Client: My target is a DUF1330 domain-containing protein from Myxococcia: MPTYLSAIITVKNPEKLKEYISQVPATMAPFGATLVFRGKVHTVLNGEEKHHIEAVFSFESAAKIEAWYQSDAYQSLIPVRDEGANMTISILEGF

The starting binder is an antibody Fv: VH: EVKLVESGPELKKPGETVKISCKASGFTFTFDFVNWVKQAPGKGLKWMGWILTDLDLDTYADDFKGRFAFSLETSASTAYLQINNLKNEDTATYFCARNGALSSYFAYWGQGTTLTVSS VL: DIVMTQAPATLSVTPGDRVSLSCRASQSVVYLLYWYQQKSHESPRLLLKYISELASGIPSRFSGSGSGSDFTLTINSVEPEDVGMYYCQNSFSKGWTFGGGTKLEIK

Modelled complex:
């Protein structure tokens, strides 16, 4: 069963977010990540939405996601990430 | 087969506008960076910026802010580089290059479009 | 932006030589460093990704090493077909900059 990385993103600084987005894919590739989808919130049909962008990536396992997150390459991007956006990043277990 | 095909050579005068196309085949434009790279005659490669196909975002290297504009026609799998108010220093070969959504190395390159700007 | 400095500017060699091309970044690029070859009148092609990983179809005589800000492309036994320009490039900062290039030529 594939394991998923979920990111729910609220933009703070568009230029810093662009900087983060341009660098993140290269940090994921060595860990076998595949983009499932990425999109902007268009319309909220029910509930309260506080995020602007949602993204989901597929990884072989939770261990791969944890290894990626703790990698030097990704860790070095956290300052620009936090400057650019508020993000909730989760590991999702498939059924 | 993945392929990037650029439009043909251009001969222009200073002050004119050029629009260079880069058509992808063998895959669709989804979640990818399309990069533009300038190579002046006898010079090295100079990264101009990228356009991201899914979030309507772009960025330009400092030397290419102003007269340079990237755009997409996603239904045609084509990226464009427009250069306004052409100058002699714009004489160069312009490459499009693509990295996948989850890579940042340029695995696919167009053949280059030669632009000559002269009086 | 990160400045990428390559040395030497030109390297003249004899076929069979082991040669090394230097690439230095003005700050750490971690492992986000790539090498390209450009033969005369051709588009660049990817040689190495992530410092040392061979791209598809690249002969094993090419290898890469280094870390942080200091990187080396090595051609273990140069062949005449290796003549051309070699560029390093980083993807760590918002500016995905190239080095100035090293020209490899046969004596």
């Amino acid at each position: 069963m594939p394991t998923y990385l979920s990111a729910i993103i609220t933009v703070k600084n568009p230029e810093k977010l662009k900087e983060y987005i341009s660098q993140v894919p290269a940090t994921m590739a060595p860990f076998g990540a595949t983009l499932v989808f990425r999109g902007k919130v268009h319309t909220v049909l029910n509930g309260e939405e506080k995020h602007h962008i949602e993204a989901v990536f597929s990884f072989e396992s939770a261990a791969k996601i944890e290894a990626w997150y703790q990698s030097d390459a990704y860790q070095s991007l956290i300052p620009v990430r936090d400057e650019g956006a508020n993000m909730t990043i989760s590991i999702l277990e498939g059924f | 087969e993945v392929k990037l095909v650029e439009s043909g050579p251009e001969l222009k005068k200073p002050g004119e506008t050029v629009k260079i196309s880069c058509k992808a085949s063998g895959f669709t434009f989804t979640f990818d960076f399309v990069n533009w790279v300038k190579q002046a005659p006898g010079k090295g490669l100079k990264w101009m910026g990228w356009i991201l196909t899914d979030l309507d975002l772009d960025t330009y290297a400092d030397d290419f802010k102003g007269r340079f504009a990237f755009s997409l026609e996603t239904s045609a799998s084509t990226a464009y580089l427009q250069i306004n108010n052409l100058k002699n220093e714009d004489t160069a070969t312009y490459f499009c290059a693509r990295n996948g959504a989850l890579s940042s190395y340029f695995a696919y390159w167009g053949q280059g479009t030669t632009l000559t700007v002269s009086s | 932006d990160i400045v990428m400095t390559q040395a030497p500017a030109t390297l003249s060699v004899t076929p069979g030589d082991r040669v090394s091309l230097s690439c230095r970044a003005s700050q750490s690029v971690v492992y986000l460093l790539y090498w390209y070859q450009q033969k005369s009148h051709e588009s660049p092609r990817l040689l190495l990704k992530y410092i040392s990983e061979l791209a598809s179809g690249i002969p094993s005589r090419f290898s890469g090493s280094g870390s942080g800000s200091d990187f080396t492309l090595t051609i273990n036994s140069v062949e005449p077909e290796d003549v051309g320009m070699y560029y390093c490039q980083n993807s760590f900062s918002k500016g995905w900059t190239f080095g100035g290039g090293t020209k490899l030529e046969i004596k």

How does it sit?

Consultant: All structures and binding effects here are computed and would need experimental confirmation. Numbering runs sequentially along each chain. Binder residues are marked heavy or light, and unmarked residues are the target's.

Heavy F33, W50 and L57 cover a target helix bearing K18, I21 and S22. Along the target's strands, heavy F31 meets L35, heavy D54 forms a salt bridge with R38, and heavy L55 lies against R38 and K40. Heavy L102 nestles among target P25, A33, T34, L35 and F57. The light chain mainly follows the helical surface from E19 to P30.

Client: What do heavy A101L, heavy L102K and light S93P do to binding?

Consultant: Predicted binding is greatly reduced. The variant has no reliable placement, so its contacts are unknown. Heavy L102 occupies a largely nonpolar patch where burying a charged lysine is probably costly, though the other changes may contribute.

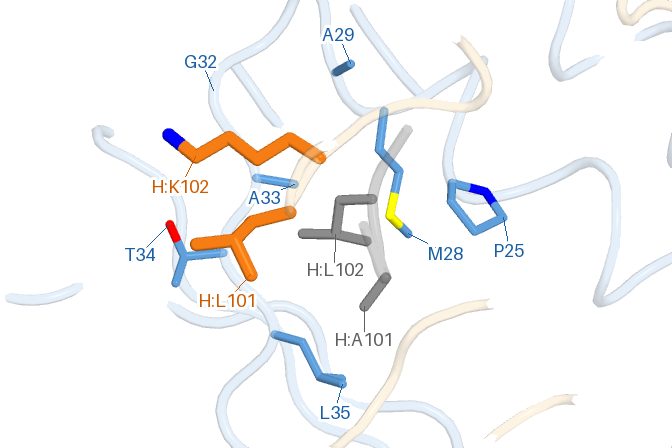
Heavy L102K and A101L near target P25, A33 and L35, with old side chains gray, new ones orange and target residues blue. Dashes in these pictures mark polar contacts in a single prediction; the text goes by what most predictions agree on, which may be fewer bonds.

Client: How does a variant with heavy T53V, heavy A101P and light K94P rank against the start?

Consultant: Above it in predicted binding, so it becomes the incumbent, the design that further changes build on. Heavy position 53 makes no lasting contact either way, heavy P101 grazes A29 instead of P25 and L35, and light P94 gives up the lysine's contact with E19. The contacts don't explain the gain; the prolines may stiffen their loops helpfully.

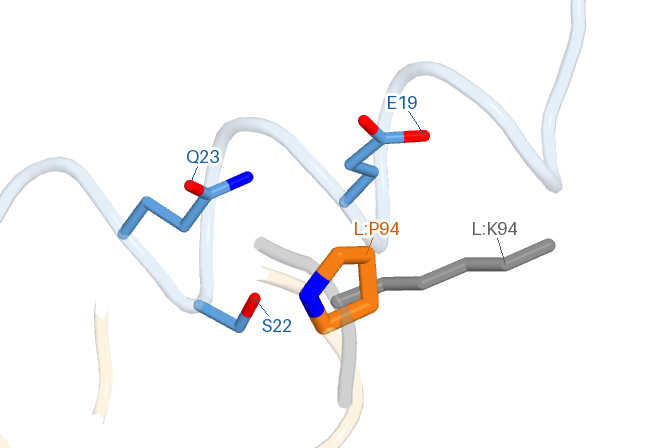
Light K94P near target E19, S22 and Q23.

Client: True or false: heavy L55N and S103T with light Y31R and S93M would outperform the incumbent.

Consultant: False; it is predicted to underperform badly, with no dependable bound arrangement. Heavy L55 rests against target R38, G39 and I53, a fit that polar asparagine may not preserve. Light R31 also puts a charge where a ring meets A73.

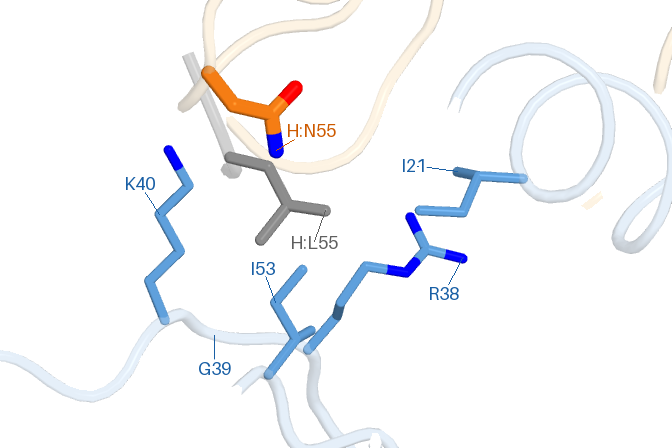
Heavy L55N near target R38, K40 and I53.

Client: Are heavy D32G, P101S and S103R deleterious together?

Consultant: Yes, severely, in the prediction. Heavy R103 gains contact with A29, heavy S101 brushes L35, and heavy position 32 still has no stable partner. These contacts don't account for the drop. Adding glycine and removing proline may loosen the loops.

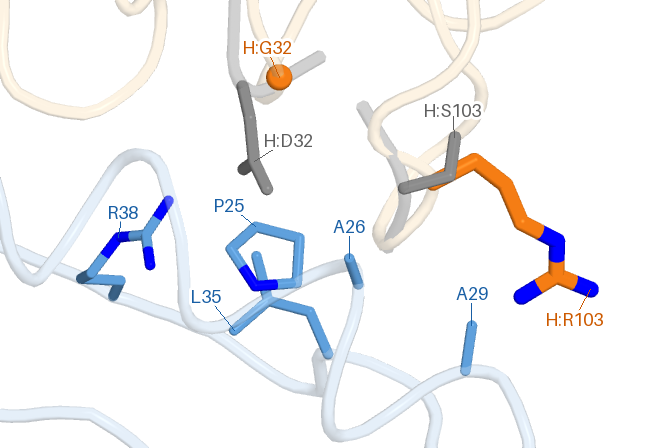
Heavy S103R and D32G with target P25, A29, L35 and R38.

Client: Summarise the effect of light V30S and L32V.

Consultant: Predicted binding is enhanced, and both are kept. Light position 30 stays off the target, and light V32 only skims A26, as the leucine does. Between them, light Y31 now settles against A26, so smaller neighbours may give its ring room.

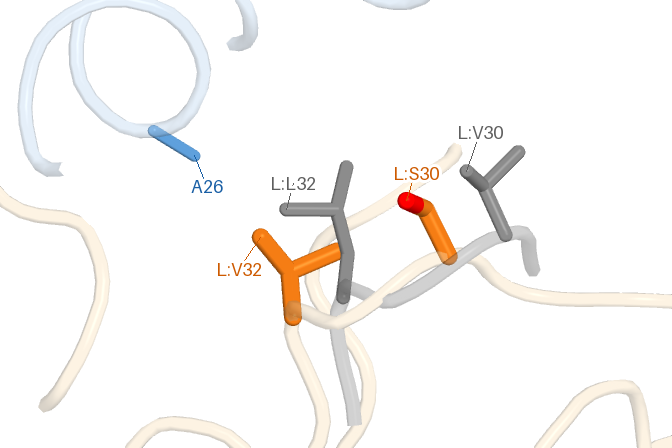
Light L32V and V30S with target A26.

Client: Where do heavy F31Y, N99S and S103A with light V29I rank?

Consultant: Above the incumbent in modelled binding, and all are carried forward. Heavy Y31 keeps the phenylalanine's contacts with L35 and F37 and adds R38; a ring with a polar tip plausibly suits that mixed surface. Heavy A103 still only grazes P25, and the other changed residues make no lasting contact. Elsewhere, heavy D58 gains a salt bridge with K18 and heavy W50 reaches I21, so the credit cannot go to one change.

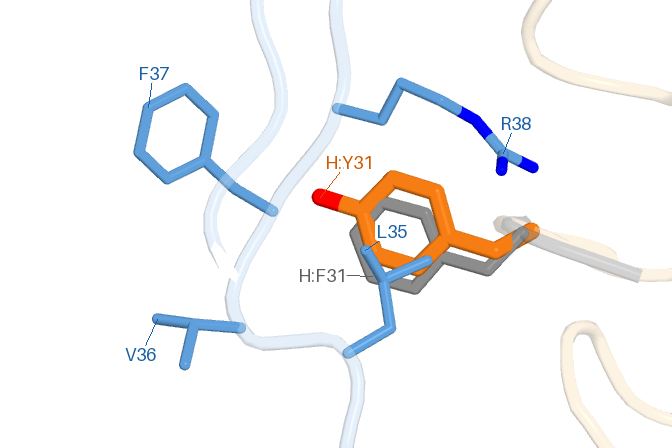
Heavy F31Y beside target L35, F37 and R38.

Client: True or false: heavy D54K, L55W and L102F with light S93H would beat the incumbent.

Consultant: False; it is expected to fall far short, and no convincing complex emerges. Heavy K54 puts a positive charge in place of R38's acidic partner, which probably repels it. The larger rings may also crowd the sites that both leucines fill.

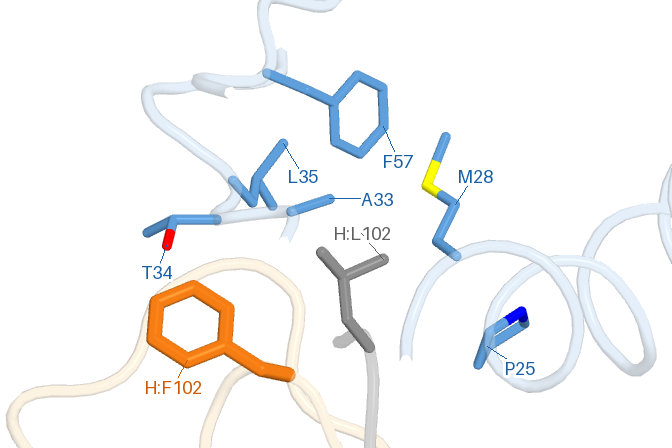
Heavy L102F, laid onto the incumbent's pose, among target M28, A33, L35 and F57.

Client: Does heavy Y31A with light Y31I and Y50V harm binding?

Consultant: Yes, the predicted harm is large. Heavy A31 loses F37 and scarcely reaches L35 or R38. Light I31 loses the tyrosine's hydrogen bond to the A26 backbone and most of its contact with A29 and P30, while light V50 lets go of A29. The smaller side chains apparently cannot cover what the rings do.

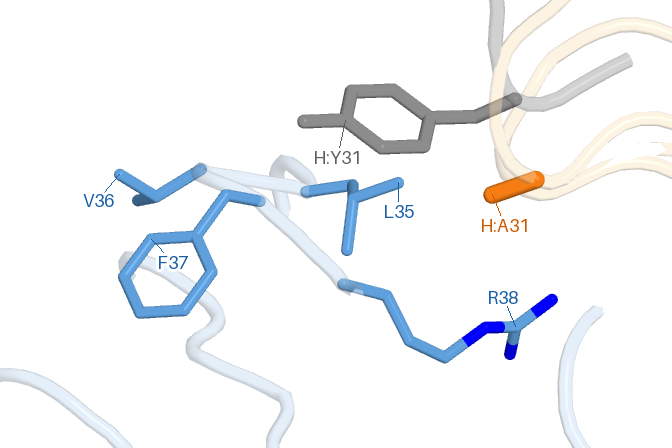
Heavy Y31A beside target L35, F37 and R38.

Client: What follows from heavy D56E and light F92K?

Consultant: Computed binding is essentially unaltered, so the incumbent stays. Heavy E56 loses a faint contact with K40, and heavy L55 releases K40 too. Light position 92 merely brushes Q23 with either side chain, which suggests that both changed positions are peripheral.

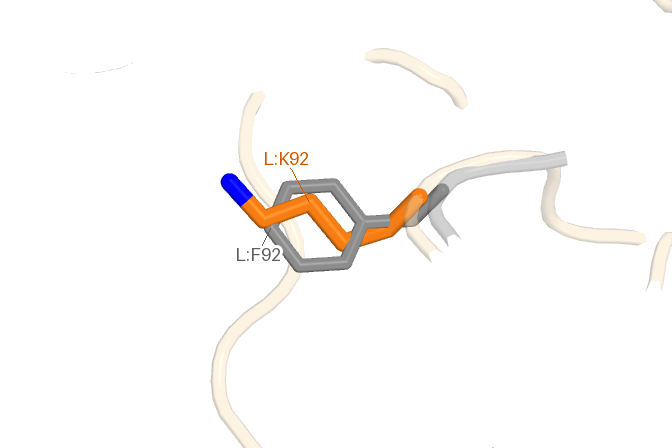
Light F92K, with no target residue close enough to be drawn.

Client: How should heavy D58Q, L102H and S104F be ranked?

Consultant: Far below the incumbent in the prediction, with no trustworthy placement. Glutamine cannot keep the salt bridge to K18, histidine brings polarity to the leucine's patch, and phenylalanine may be too bulky beside P25. Any of these could be responsible.

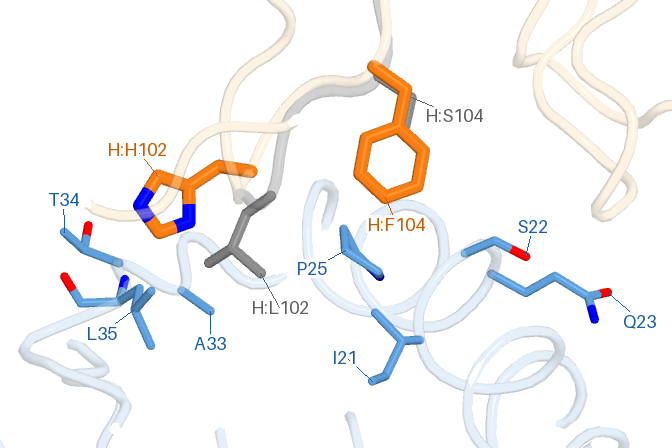
Heavy L102H and S104F near target S22, P25, A33 and L35.

Client: True or false: heavy F33M, D54L and T59E with light F92Y would outperform the incumbent.

Consultant: False; predicted binding is much poorer, and the new contacts are unresolved. The variant removes the ring against I21 and the charge paired with R38. Those seem likelier causes than the other changes, at positions that hardly meet the target.

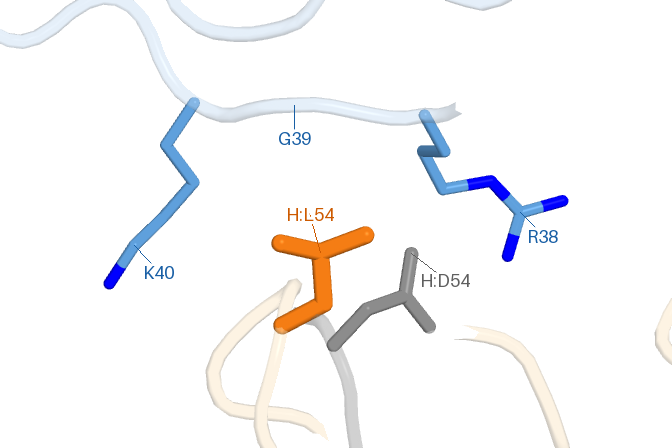
Heavy D54L near target R38, G39 and K40.

Client: Is heavy S104T with light P94Q deleterious?

Consultant: Yes, it is predicted to be. Heavy T104 sits more firmly against P25 than the serine does. Light Q94 keeps E19 and trades Q23 for K18 and a hydrogen bond to the E15 backbone. However, heavy D58 loses its salt bridge, heavy W50 loses I21 and light V32 loses A26, which may outweigh the local gains.

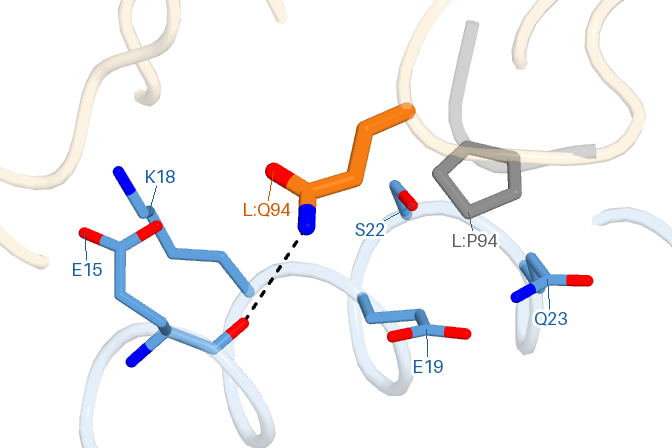
Light P94Q near target E15, K18, E19 and Q23.

Client: Summarise the consequence of heavy D58Q and L102Y.

Consultant: Modelled binding is sharply reduced. Heavy Q58 retains the backbone hydrogen bond with K18 but not the salt bridge. Heavy Y102 touches T34 and L35 and hydrogen-bonds to the L35 backbone, yet loses M28, A33 and F57. Tyrosine seems unable to sit as deeply as leucine.

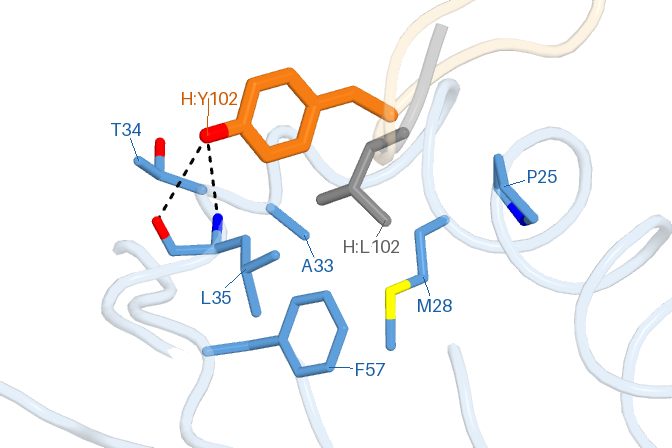
Heavy L102Y among target M28, A33, T34, L35 and F57.

Client: Where would you place heavy D56E, S104T and A107D?

Consultant: Above the incumbent in predicted binding, and all are adopted. Heavy T104 again presses against P25, plausibly through its extra methyl group, while heavy E56 and D107 have no stable target contact. Heavy Y31 gains a hydrogen bond to the R38 backbone, although heavy L55 loses K40 and heavy L102 loses L35. The same threonine appears in a losing variant, so any benefit it brings is not decisive in every combination.

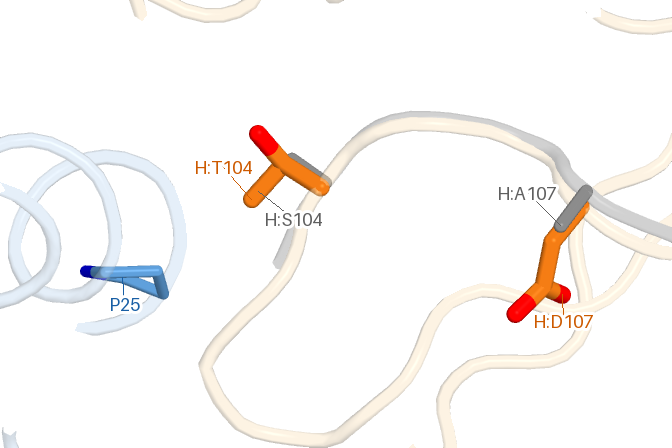
Heavy S104T and A107D with target P25.

Client: True or false: heavy W50Y and D54E would do better than the incumbent.

Consultant: False; they are predicted to do far worse, leaving no credible docking arrangement. Heavy W50 spans K18, I21 and S22, which a smaller ring may not manage. Glutamate keeps the charge, but its extra length could misalign the salt bridge with R38.

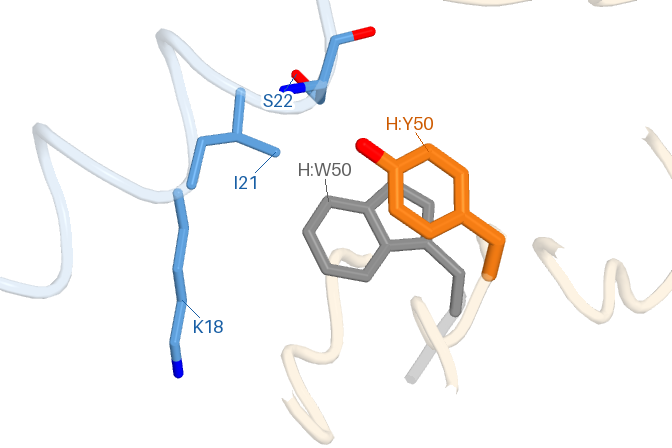
Heavy W50Y beside target K18, I21 and S22.

Client: Are heavy L52V and D54F with light Y31R detrimental?

Consultant: Yes, strongly, by the prediction, and the binding geometry is uncertain. Valine may fall short of I21, and phenylalanine cannot form a salt bridge with R38. Arginine may not reproduce the tyrosine's fit against P30 and its hydrogen bond to A26.

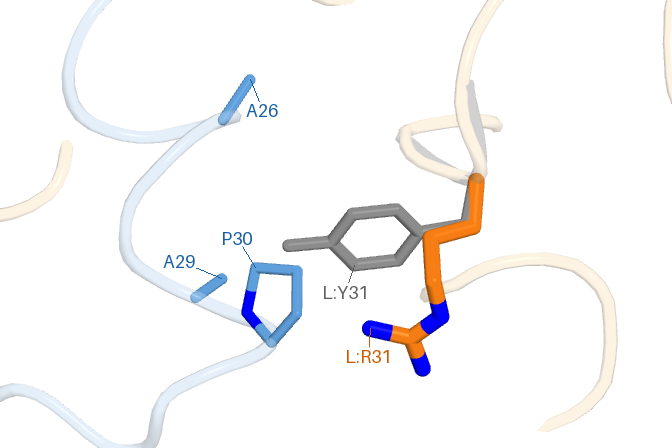
Light Y31R, laid onto the incumbent's pose, near target A26, A29 and P30.

Client: What is the effect of heavy Y31N and D58Q with light S93Q?

Consultant: Predicted binding is reduced. Heavy N31 holds L35 but loses F37 and R38, including the backbone hydrogen bond, and heavy Q58 again forfeits the K18 salt bridge. Light position 93 only grazes Q23 either way, so the heavy changes are the likelier cause.

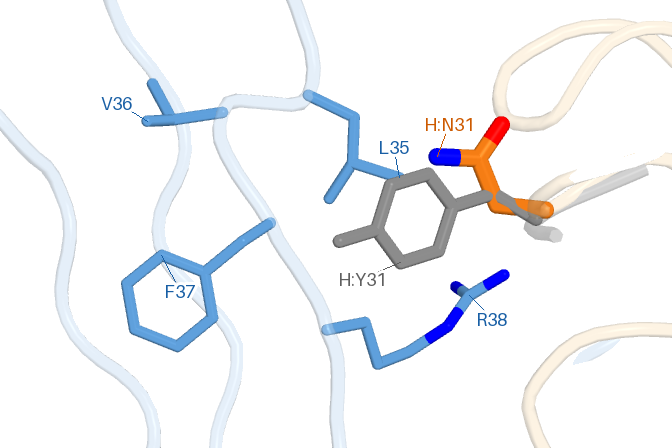
Heavy Y31N beside target L35, F37 and R38.

Client: Which design is best overall?

Consultant: The incumbent, with a confidently modelled interface and far better predicted binding than the start. It carries heavy F31Y, T53V, D56E, N99S, A101P, S103A, S104T and A107D, plus light V29I, V30S, L32V and K94P: VH: EVKLVESGPELKKPGETVKISCKASGFTFTYDFVNWVKQAPGKGLKWMGWILVDLELDTYADDFKGRFAFSLETSASTAYLQINNLKNEDTATYFCARSGPLATYFDYWGQGTTLTVSS VL: DIVMTQAPATLSVTPGDRVSLSCRASQSISYVLYWYQQKSHESPRLLLKYISELASGIPSRFSGSGSGSDFTLTINSVEPEDVGMYYCQNSFSPGWTFGGGTKLEIK

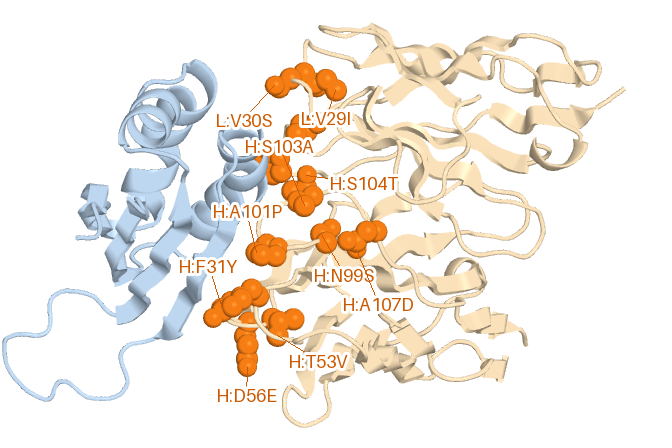
The final complex, with the target pale blue, the binder pale orange and side chains that differ from the start as orange spheres.

Client: What does this target want from a binder?

Consultant: Every variant combines changes, so individual preferences are inferences. Along the strands, the predictions favor tyrosine at heavy 31 across target L35, F37 and R38, aspartate at heavy 54 facing R38, and leucines at heavy 55 and 102 reaching I53 and F57 respectively.

On the helical surface, they favor hydrophobic heavy F33, W50 and L52 around target I21, acidic heavy D58 opposite K18, and a small side chain such as threonine at heavy 104 against P25. Light Y31, Y50 and W96 supply aromatic cover from target S22 to P30. Prolines at heavy 101 and light 94, and small neighbours for light Y31, may support the loop shapes.

The predictions argue against charged or aromatic residues at heavy 102, replacing either salt-bridging aspartate, and shrinking the main contacting rings. They also favor preserving existing contacts over gaining a new hydrogen bond at the cost of the K18 salt bridge.